Q: The target is a bacterial cobalamin-dependent protein: MTDINDGPAVNGGRHPPAGDRRPRVLLTKIGLDGHDRGSRIVATWLRDAGMEVIYTGPWQAIADVVTLATDEDVDLIGISSLATDHRLVPRLMQALADAGLGEVPVVVGGIVPPEDEQELLRGGVARVFHPGASRTAVVDDVTALLRDAAASGPGHDPLSAA

The starting design is a 70-residue minibinder: PPAGLSDADPEELTRYKMRIIDRFLRQGYDRGVIREMVDNVRDWRRRLPFSEELKRDIDEHLARSDRALA

Folding the sequences together gives this model.
């Protein structure tokens, strides 16, 4: 044993709250659309910005998305839409809340009709990105959401205070 | 065949997308976007089990949309 850090990771706690943990973003699809080119481009942008991105294929069940978000301790969830997939987001939001993940920000991107956008925002979706949003705009908004969620005290393991 | 859309009501979502296509056509929305939505409905018509009533509705809608986009 040449260099053991007997620090907090050994204790089964979390990675240290040293604040160096990369934000973890889940990009996923829960609707009818199998096409996902825009989500893959955004995944690249977020990774280049230093985030850890979990990217799933299409046709994920909402329950499986909630399980994955729980197991991976994700910090933000992004959903893409071609005019329909966003309509499942209110059910995703309810399922997240029921699982104790109600404070994880959810964003939606792609084609979202204006009345649906208004309803999503009223329902707690943090941001809706429209076609043509730049890399910088998307990365900056996601970064701000991650920062704001961390400042609000996301559901971290409270045992680190003990 | 992907019945993995366990949370979706594919008939409800397909009817909704057809209504949005009609709205976007009336508004003169970007035709490339409209074509992508029409192509998505055509793909689902081929791949998903729909009622016979909805199949007819989809086929009529695709024919109208193709004419409008020609």
């Amino acid at each position: 044993m040449t260099d053991i850090n007997d620090g907090p990771a050994v204790n089964g706690g979390r990675h240290p709250p040293a604040g160096d943990r990369r934000p973890r973003v889940l990009l996923t699809k829960i609707g009818l659309d199998g096409h996902d080119r825009g989500s893959r481009i955004v995944a690249t942008w977020l990774r280049d910005a230093g985030m850890e991105v979990i990217y799933t294929g299409p046709w994920q069940a909402i329950a499986d998305v909630v399980t994955l978000a729980t197991d991976e301790d994700v910090d933000l969830i992004g959903i893409s839409s071609l005019a329909t997939d966003h309509r499942l987001v209110p059910r995703l939001m309810q399922a997240l809340a029921d699982a104790g993940l109600g404070e994880v920000p959810v964003v939606v991107g792609g084609i979202v009709p204006p009345e649906d956008e208004q309803e999503l925002l009223r329902g707690g979706v943090a941001r809706v990105f429209h076609p043509g949003a730049s890399r910088t705009a998307v990365v900056d908004d996601v970064t701000a959401l991650l920062r704001d969620a961390a400042a609000s005290g996301p559901g971290h393991d409270p045992l680190s205070a003990a | 065949p992907p019945a993995g859309l366990s949370d979706a009501d594919p008939e409800e979502l397909t009817r909704y997308k057809m209504r949005i296509i009609d709205r976007f056509l009336r508004q003169g929305y970007d035709r490339g976007v409209i074509r992508e939505m029409v192509d998505n409905v055509r793909d689902w018509r081929r791949r998903l089990p729909f009622s016979e009533e909805l199949k007819r509705d989809i086929d009529e809608h695709l024919a109208r949309s193709d004419r409008a986009l020609a």

Where do they meet?

A: The binder's opening loop and first two helices cover a site made largely of target loops. There the target offers hydrophobic Leu32, Trp59, Leu82 and Ile111, alongside charged Asp33, Arg87, Glu115 and Asp116. Every structure and outcome here comes from computational prediction, with no binding measured.

Q: Binder Leu13 touches target Leu32, Tyr16 meets target Arg87 and Asp116, and Arg23 forms a salt bridge with target Glu115. Would Leu13→Tyr + Tyr16→Trp + Arg23→Phe, all in the first helix, make a stronger or weaker binder?

A: Weaker, by prediction. Tyr13 and Trp16 find hydrogen bonds to target Asp85 and the Ala83 backbone, but these may not repay the lost links to target Glu115 and Asp116.

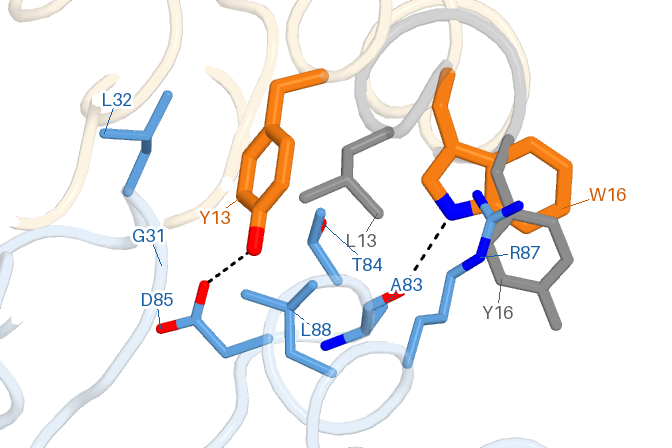
Leu13→Tyr + Tyr16→Trp, with old side chains gray, new ones orange, and target residues including Ala83, Asp85 and Arg87 blue. In every panel, a dashed line is a polar contact in that particular model; the description keeps to bonds found in a majority of the models.

Q: Binder Pro2, in the opening loop, rests on target Trp59, and second-helix Val33 on target Ile111. Would Pro2→Ile + Val33→Ile compromise the hold?

A: Unlikely; the predicted hold tightens, and this becomes the working design. Both isoleucines keep the same partners, and either may fit its hydrophobic patch more fully.

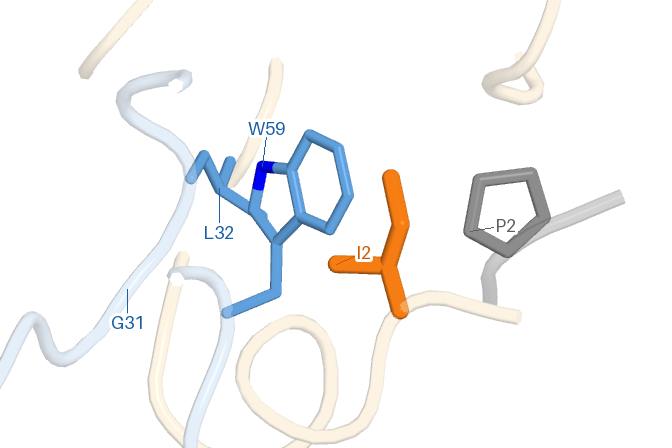
Pro2→Ile beside target Gly31, Leu32 and Trp59.

Q: Binder Lys17 and Trp44 hydrogen-bond to the target backbone at Leu82 and Leu32, respectively. Would Lys17→Tyr + Trp44→Phe bind any differently?

A: Yes, far more weakly in the model. Tyr17 keeps its backbone bond, but Phe44 lacks the ring NH to make the other, which may account for part of the loss.

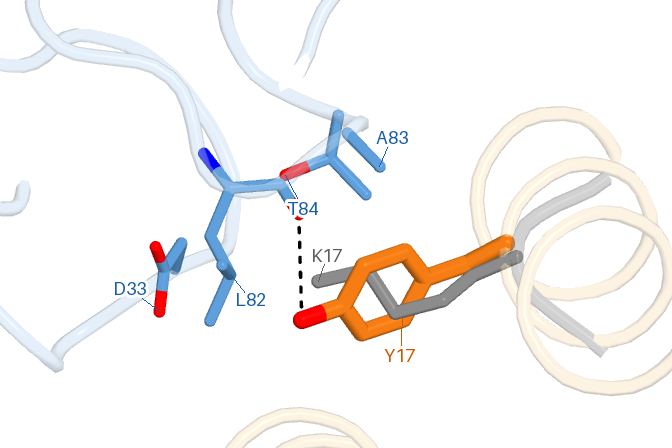
Lys17→Tyr beside target Asp33, Leu82 and Thr84.

Q: Binder Gly4 shares a backbone hydrogen bond with target Trp59, and Glu36 lies against target Leu82. Would Gly4→Leu + Glu36→Pro help or hurt?

A: It is predicted to hurt. Leu4 trades that bond for contact with target Gly31, Leu32 and Trp59. Pro36 keeps its partner, but proline probably strains the second helix.

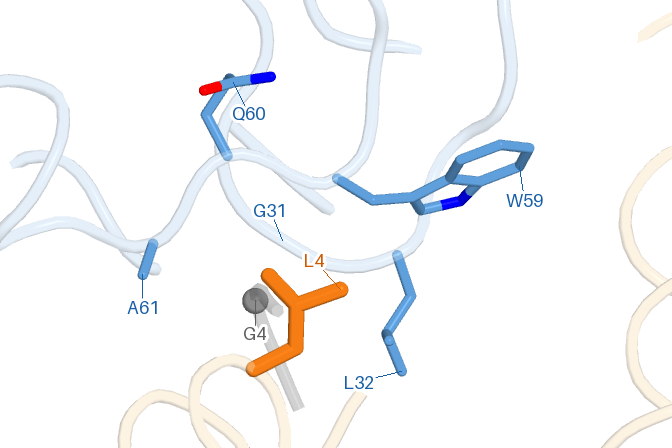
Gly4→Leu beside target Gly31, Leu32 and Trp59.

Q: In the second helix, Ile33, Met37 and Trp44 meet target Ile111, Leu82 and Leu32, respectively. Is Ile33→Tyr + Met37→Phe + Trp44→Leu stronger or weaker?

A: Much weaker, as modelled. The new rings reach additional target residues, but binder positions 17 and 44 both lose their bonds to the target backbone. Added bulk may shift the helices out of place.

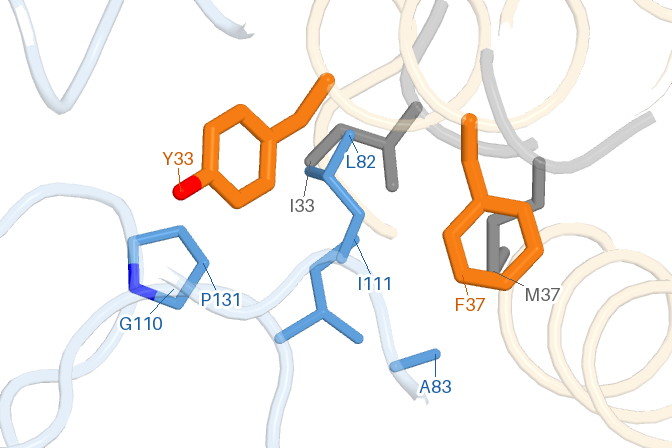
Ile33→Tyr + Met37→Phe beside target Leu82, Ile111 and Pro131.

Q: Binder Gly4 bonds to target Trp59, while second-helix Asp43 has no lasting partner. Would Gly4→Leu + Asp43→Glu loosen the hold?

A: Unlikely; the predicted hold stays about the same, and the candidate is not kept. Leu4 lies against target Leu32 and Trp59, perhaps offsetting the lost bond. That points to binder Pro36 as the likelier problem earlier.

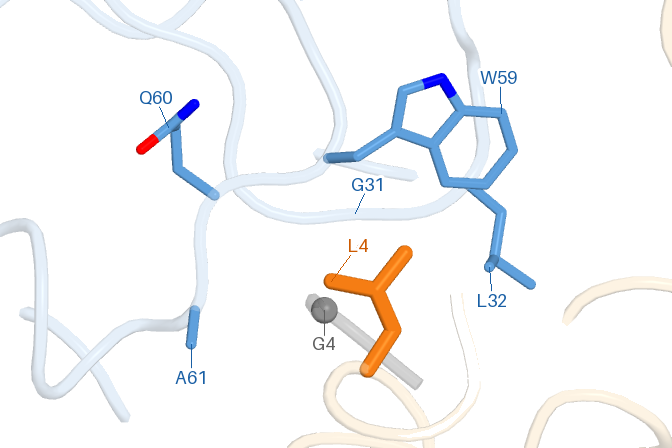
Gly4→Leu near target Leu32, Trp59 and Gln60.

Q: Binder Tyr16 leans on target Arg87 and hydrogen-bonds to target Asp116, while Phe24 covers target Ile111. Would Tyr16→Ala + Phe24→Ala change binding?

A: Yes, it is predicted to be far weaker. The model cannot place the binder reliably, suggesting that one or both rings help seat the first helix.

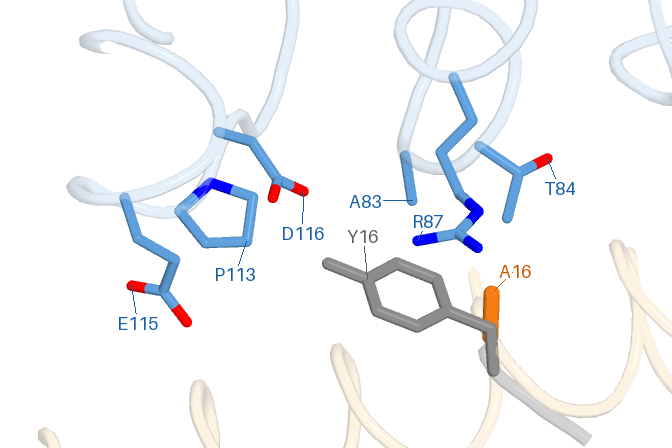
Tyr16→Ala beside target Arg87 and Asp116.

Q: Binder Ile2 touches target Trp59. Would changing it along with those same rings, as Ile2→Gln + Tyr16→Val + Phe24→Leu, help or hurt?

A: Hurt badly, the model says. Val16 reaches target Arg87 but cannot bond to Asp116, and binder Gln2 and Leu24 only graze their partners. The losses probably add up.

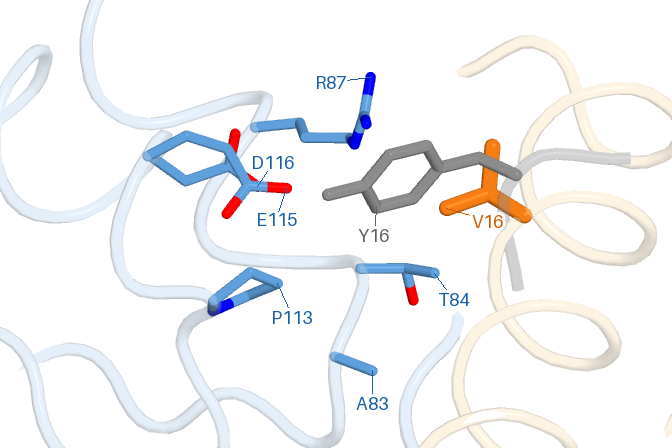
Tyr16→Val beside target Thr84, Arg87 and Asp116.

Q: Binder Ile20 touches target Pro113, loop residue Tyr29 touches target Ile111, and Glu36 meets target Leu82. Stronger or weaker with Ile20→Asn + Tyr29→Ala + Glu36→Asp?

A: Predicted weaker. Asn20 gains a bond to the target's Ala83 backbone and Asp36 keeps its partner, but lost hydrophobic contact at binder positions 20 and 29 may matter more.

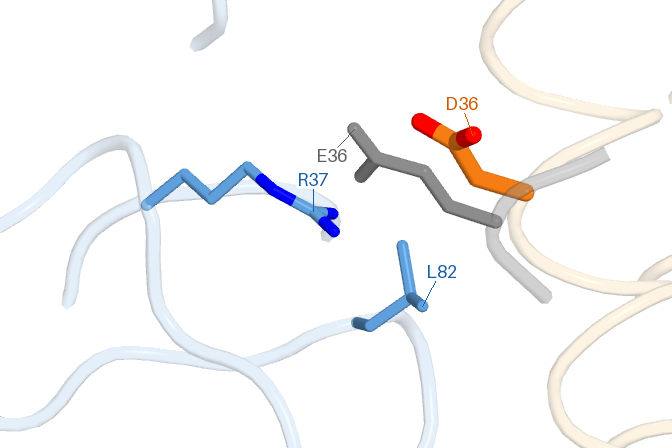
Glu36→Asp beside target Arg37 and Leu82.

Q: Binder Pro10 grazes target Leu32, Leu13 rests on it, and third-helix His61 has no regular target contact. Would Pro10→Ser + Leu13→Val + His61→Leu compromise the hold?

A: Unlikely; the modelled hold tightens, giving a new working design. Val13 touches target Leu32 and Thr84. Binder Ala3 gains target Gly31 and Trp59, and Leu5 gains target Leu88, while binder Gly4 and Asp7 lose hydrogen bonds. A resettled opening loop may explain the gain, though no single replacement can be credited.

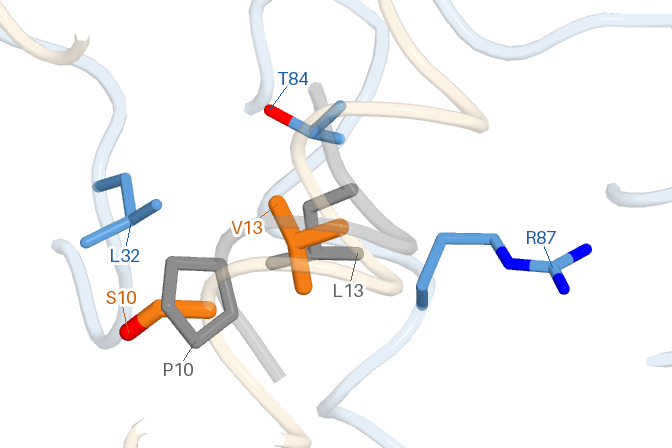
Pro10→Ser + Leu13→Val beside target Leu32, Thr84 and Arg87.

Q: Binder Leu5 now spans target Leu32 and Leu88, and Arg23 pairs with target Glu115. Would Leu5→Ala + Arg23→Asp bind differently?

A: Yes, far more weakly by prediction. Ala5 no longer reaches target Leu88, Asp23 loses the salt bridge, and binder Asp9 loses another with target Arg91. Both the shortening and the charge reversal plausibly contribute.

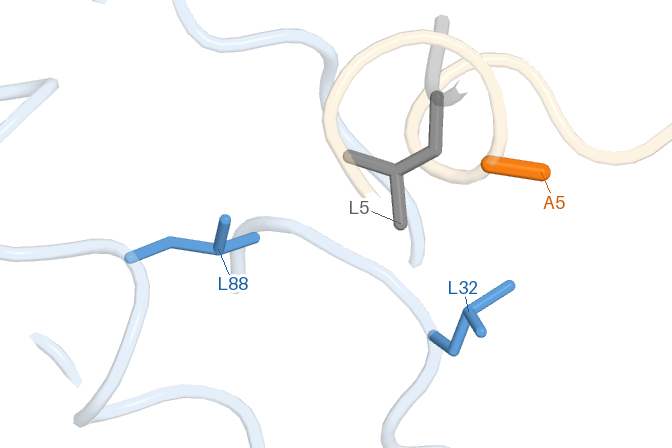
Leu5→Ala beside target Leu32 and Leu88.

Q: Binder Thr14 brushes target Leu32, while Lys17 pairs with target Asp33 and bonds to the target's Leu82 backbone. Would Thr14→Leu + Lys17→Phe help or hurt?

A: It is expected to hurt greatly. No dependable bound arrangement emerges, perhaps because phenylalanine can supply neither of lysine's polar interactions.

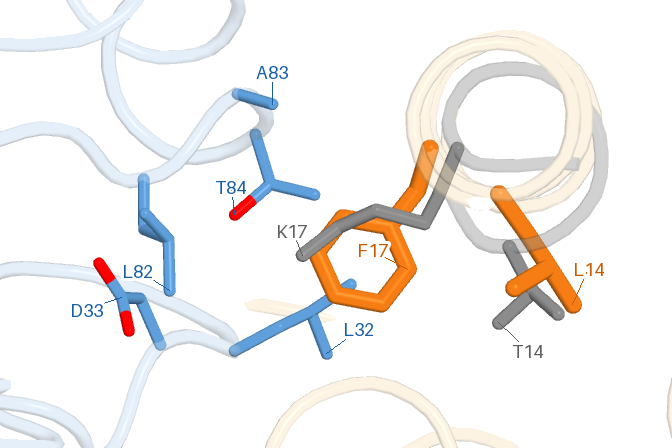
Thr14→Leu + Lys17→Phe beside target Leu32, Asp33 and Leu82.

Q: Binder Asn40 skims target Asp33, Gly34 and Leu82, and loop residue Leu48 touches target Leu32. Is Asn40→Leu + Leu48→Arg stronger or weaker?

A: Far weaker, as computed. Leu40 sits against target Asp33, and Arg48 hardly reaches target Leu32. A nonpolar group beside a charge, and a charge beside a nonpolar group, both look mismatched.

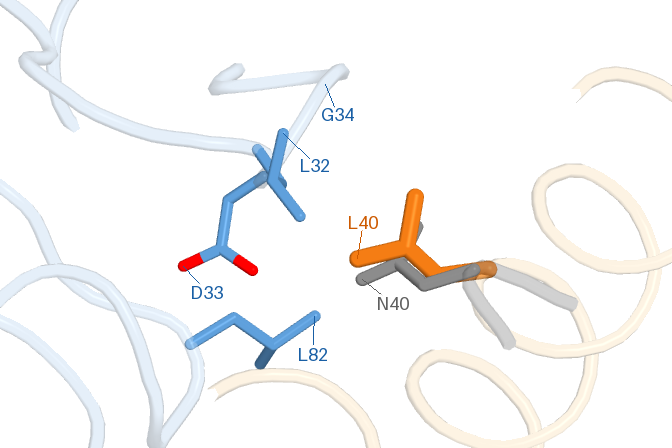
Asn40→Leu beside target Asp33, Gly34 and Leu82.

Q: Binder Tyr16 meets target Arg87 and Asp116, Ile20 meets target Ala83 and Pro113, and Ile33 meets target Ile111. Would Tyr16→Ile + Ile20→Val + Ile33→Pro compromise the hold?

A: Yes, severely in the prediction, which leaves the binder's position uncertain. Smaller side chains and a proline within a helix could each be responsible.

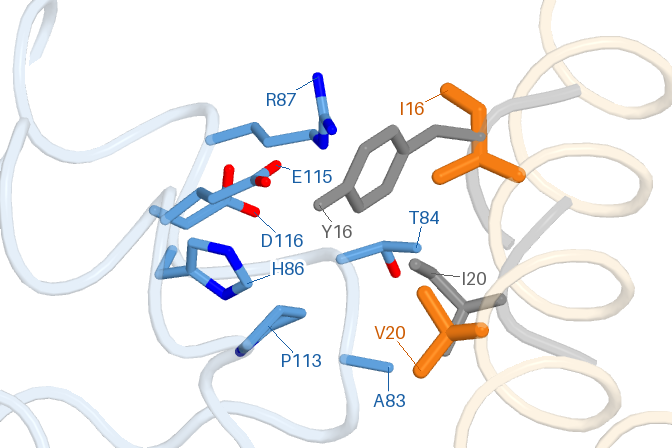
Tyr16→Ile + Ile20→Val beside target Arg87, Pro113 and Asp116.

Q: Binder Lys17 and Arg23 pair with target Asp33 and Glu115. Would Lys17→Tyr + Arg23→Lys alter binding?

A: Yes, it is modelled as weaker. Lys23 preserves its salt bridge. Tyr17 touches target Ala83 and Thr84 but loses the polar links to target Asp33 and Leu82, making it the likelier cause.

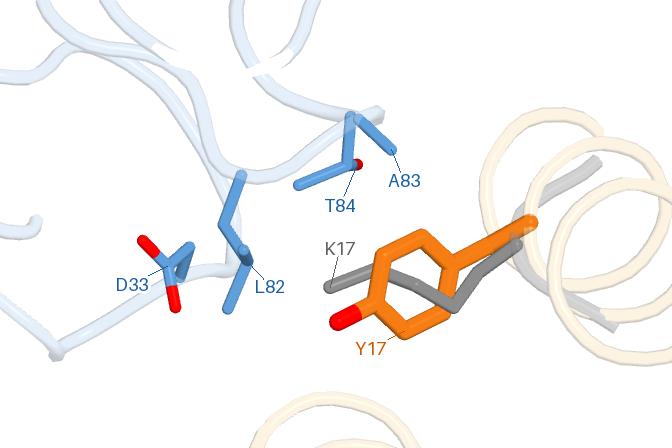
Lys17→Tyr near target Asp33, Ala83 and Thr84.

Q: Binder Tyr16 bonds to target Asp116, while Phe24 and Tyr29 share target Ile111. Would Tyr16→Phe + Phe24→Leu + Tyr29→Trp help or hurt?

A: Hurt considerably, by prediction. Trp29 keeps its contact, but Leu24 does not, and Phe16 lacks the hydroxyl for target Asp116. Either loss could matter.

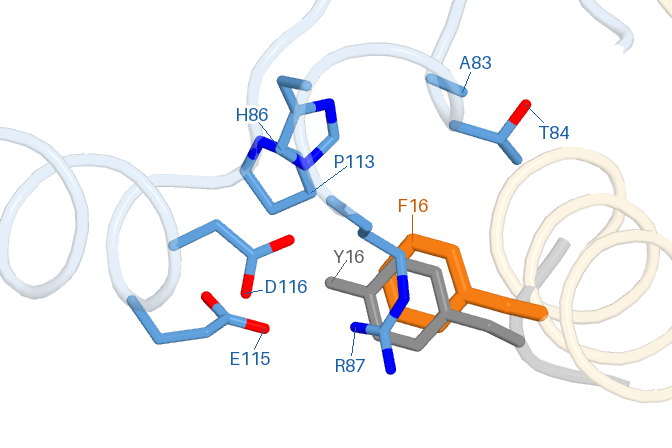
Tyr16→Phe beside target Arg87 and Asp116.

Q: Binder Leu5 touches target Leu32 and Leu88, and Tyr16 engages target Arg87 and Asp116. Stronger or weaker with Leu5→Met + Tyr16→His?

A: Much weaker in the model. Both new residues retain those partners, hydrogen bond included, so the contacts do not explain the drop.

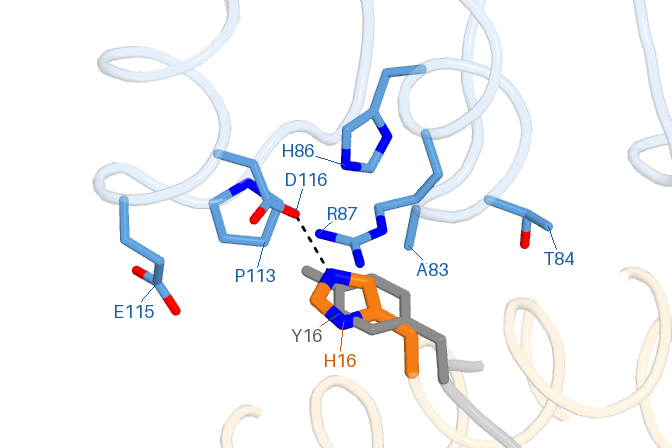
Tyr16→His beside target Arg87 and Asp116.

Q: Binder Glu36 lies against target Leu82, and Leu48 against target Leu32. Would Glu36→Thr + Leu48→Val loosen the hold?

A: Yes, the predicted hold weakens sharply. Thr36 keeps its contact, but Val48 seems too short to reach. Threonine's branched side chain may also suit the helix poorly.

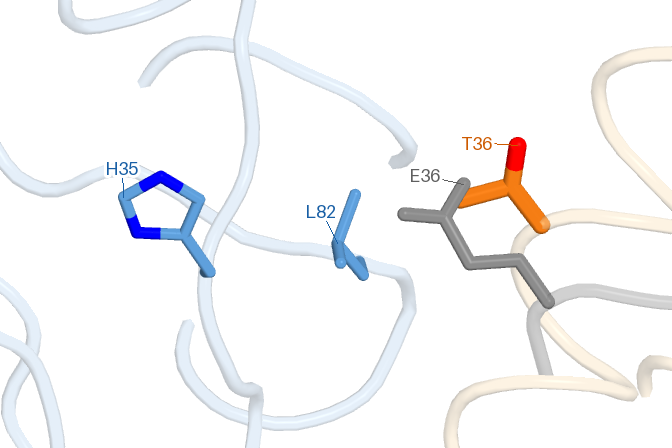
Glu36→Thr beside target His35 and Leu82.

Q: Binder Ser10 grazes target Leu32, and Val13 touches target Leu32 and Thr84. Would Ser10→Asn + Val13→Leu bind any differently?

A: Yes, more strongly by prediction, and it becomes the working design. Asn10 stays marginal, while the restored Leu13 also reaches target Arg87 and Leu88. That reach is a plausible reason, though the two replacements are not separated.

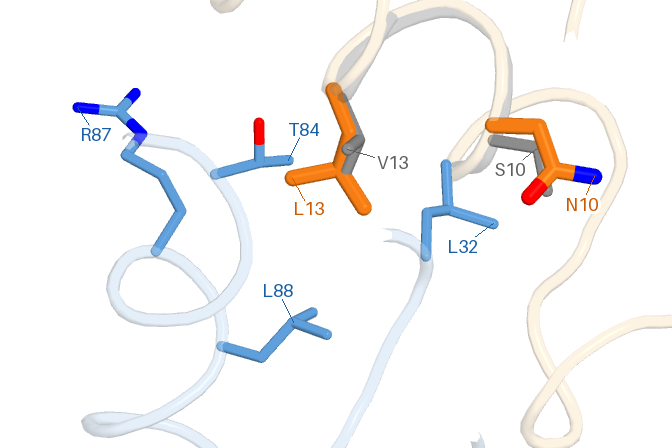
Ser10→Asn + Val13→Leu beside target Leu32, Thr84, Arg87 and Leu88.

Q: Which candidate is best overall?

A: That last one, predicted to bind far better than the start. It carries Pro2→Ile + Pro10→Asn + Val33→Ile + His61→Leu: PIAGLSDADNEELTRYKMRIIDRFLRQGYDRGIIREMVDNVRDWRRRLPFSEELKRDIDELLARSDRALA

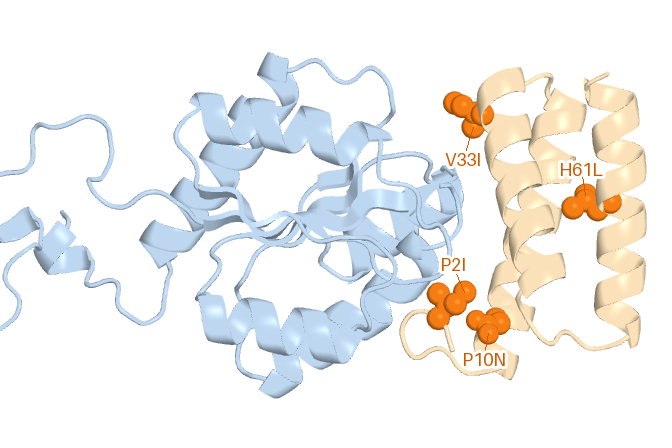
The final complex, with the target pale blue, the binder pale orange, and side chains that differ from the start as orange spheres.

Q: What does this target want from a binder?

A: The predictions favor hydrophobic cover over two patches. Binder Ile2, Leu5, Leu13, Trp44 and Leu48 gather around target Leu32, Trp59 and Leu88, while binder Ile20, Phe24, Ile33 and Met37 cover target Leu82, Ile111 and Pro113.

They also favor particular polar partners: tyrosine at 16 for target Asp116, lysine at 17 for target Asp33 and the Leu82 backbone, a positive charge at 23 for target Glu115, and tryptophan at 44 for the target's Leu32 backbone.

Because replacements come in groups, each preference is an inference. Still, the predictions argue against shrinking binder positions 5, 16, 24, 44 or 48, putting a ring at 17, reversing the charge at 23, or placing proline in the second helix.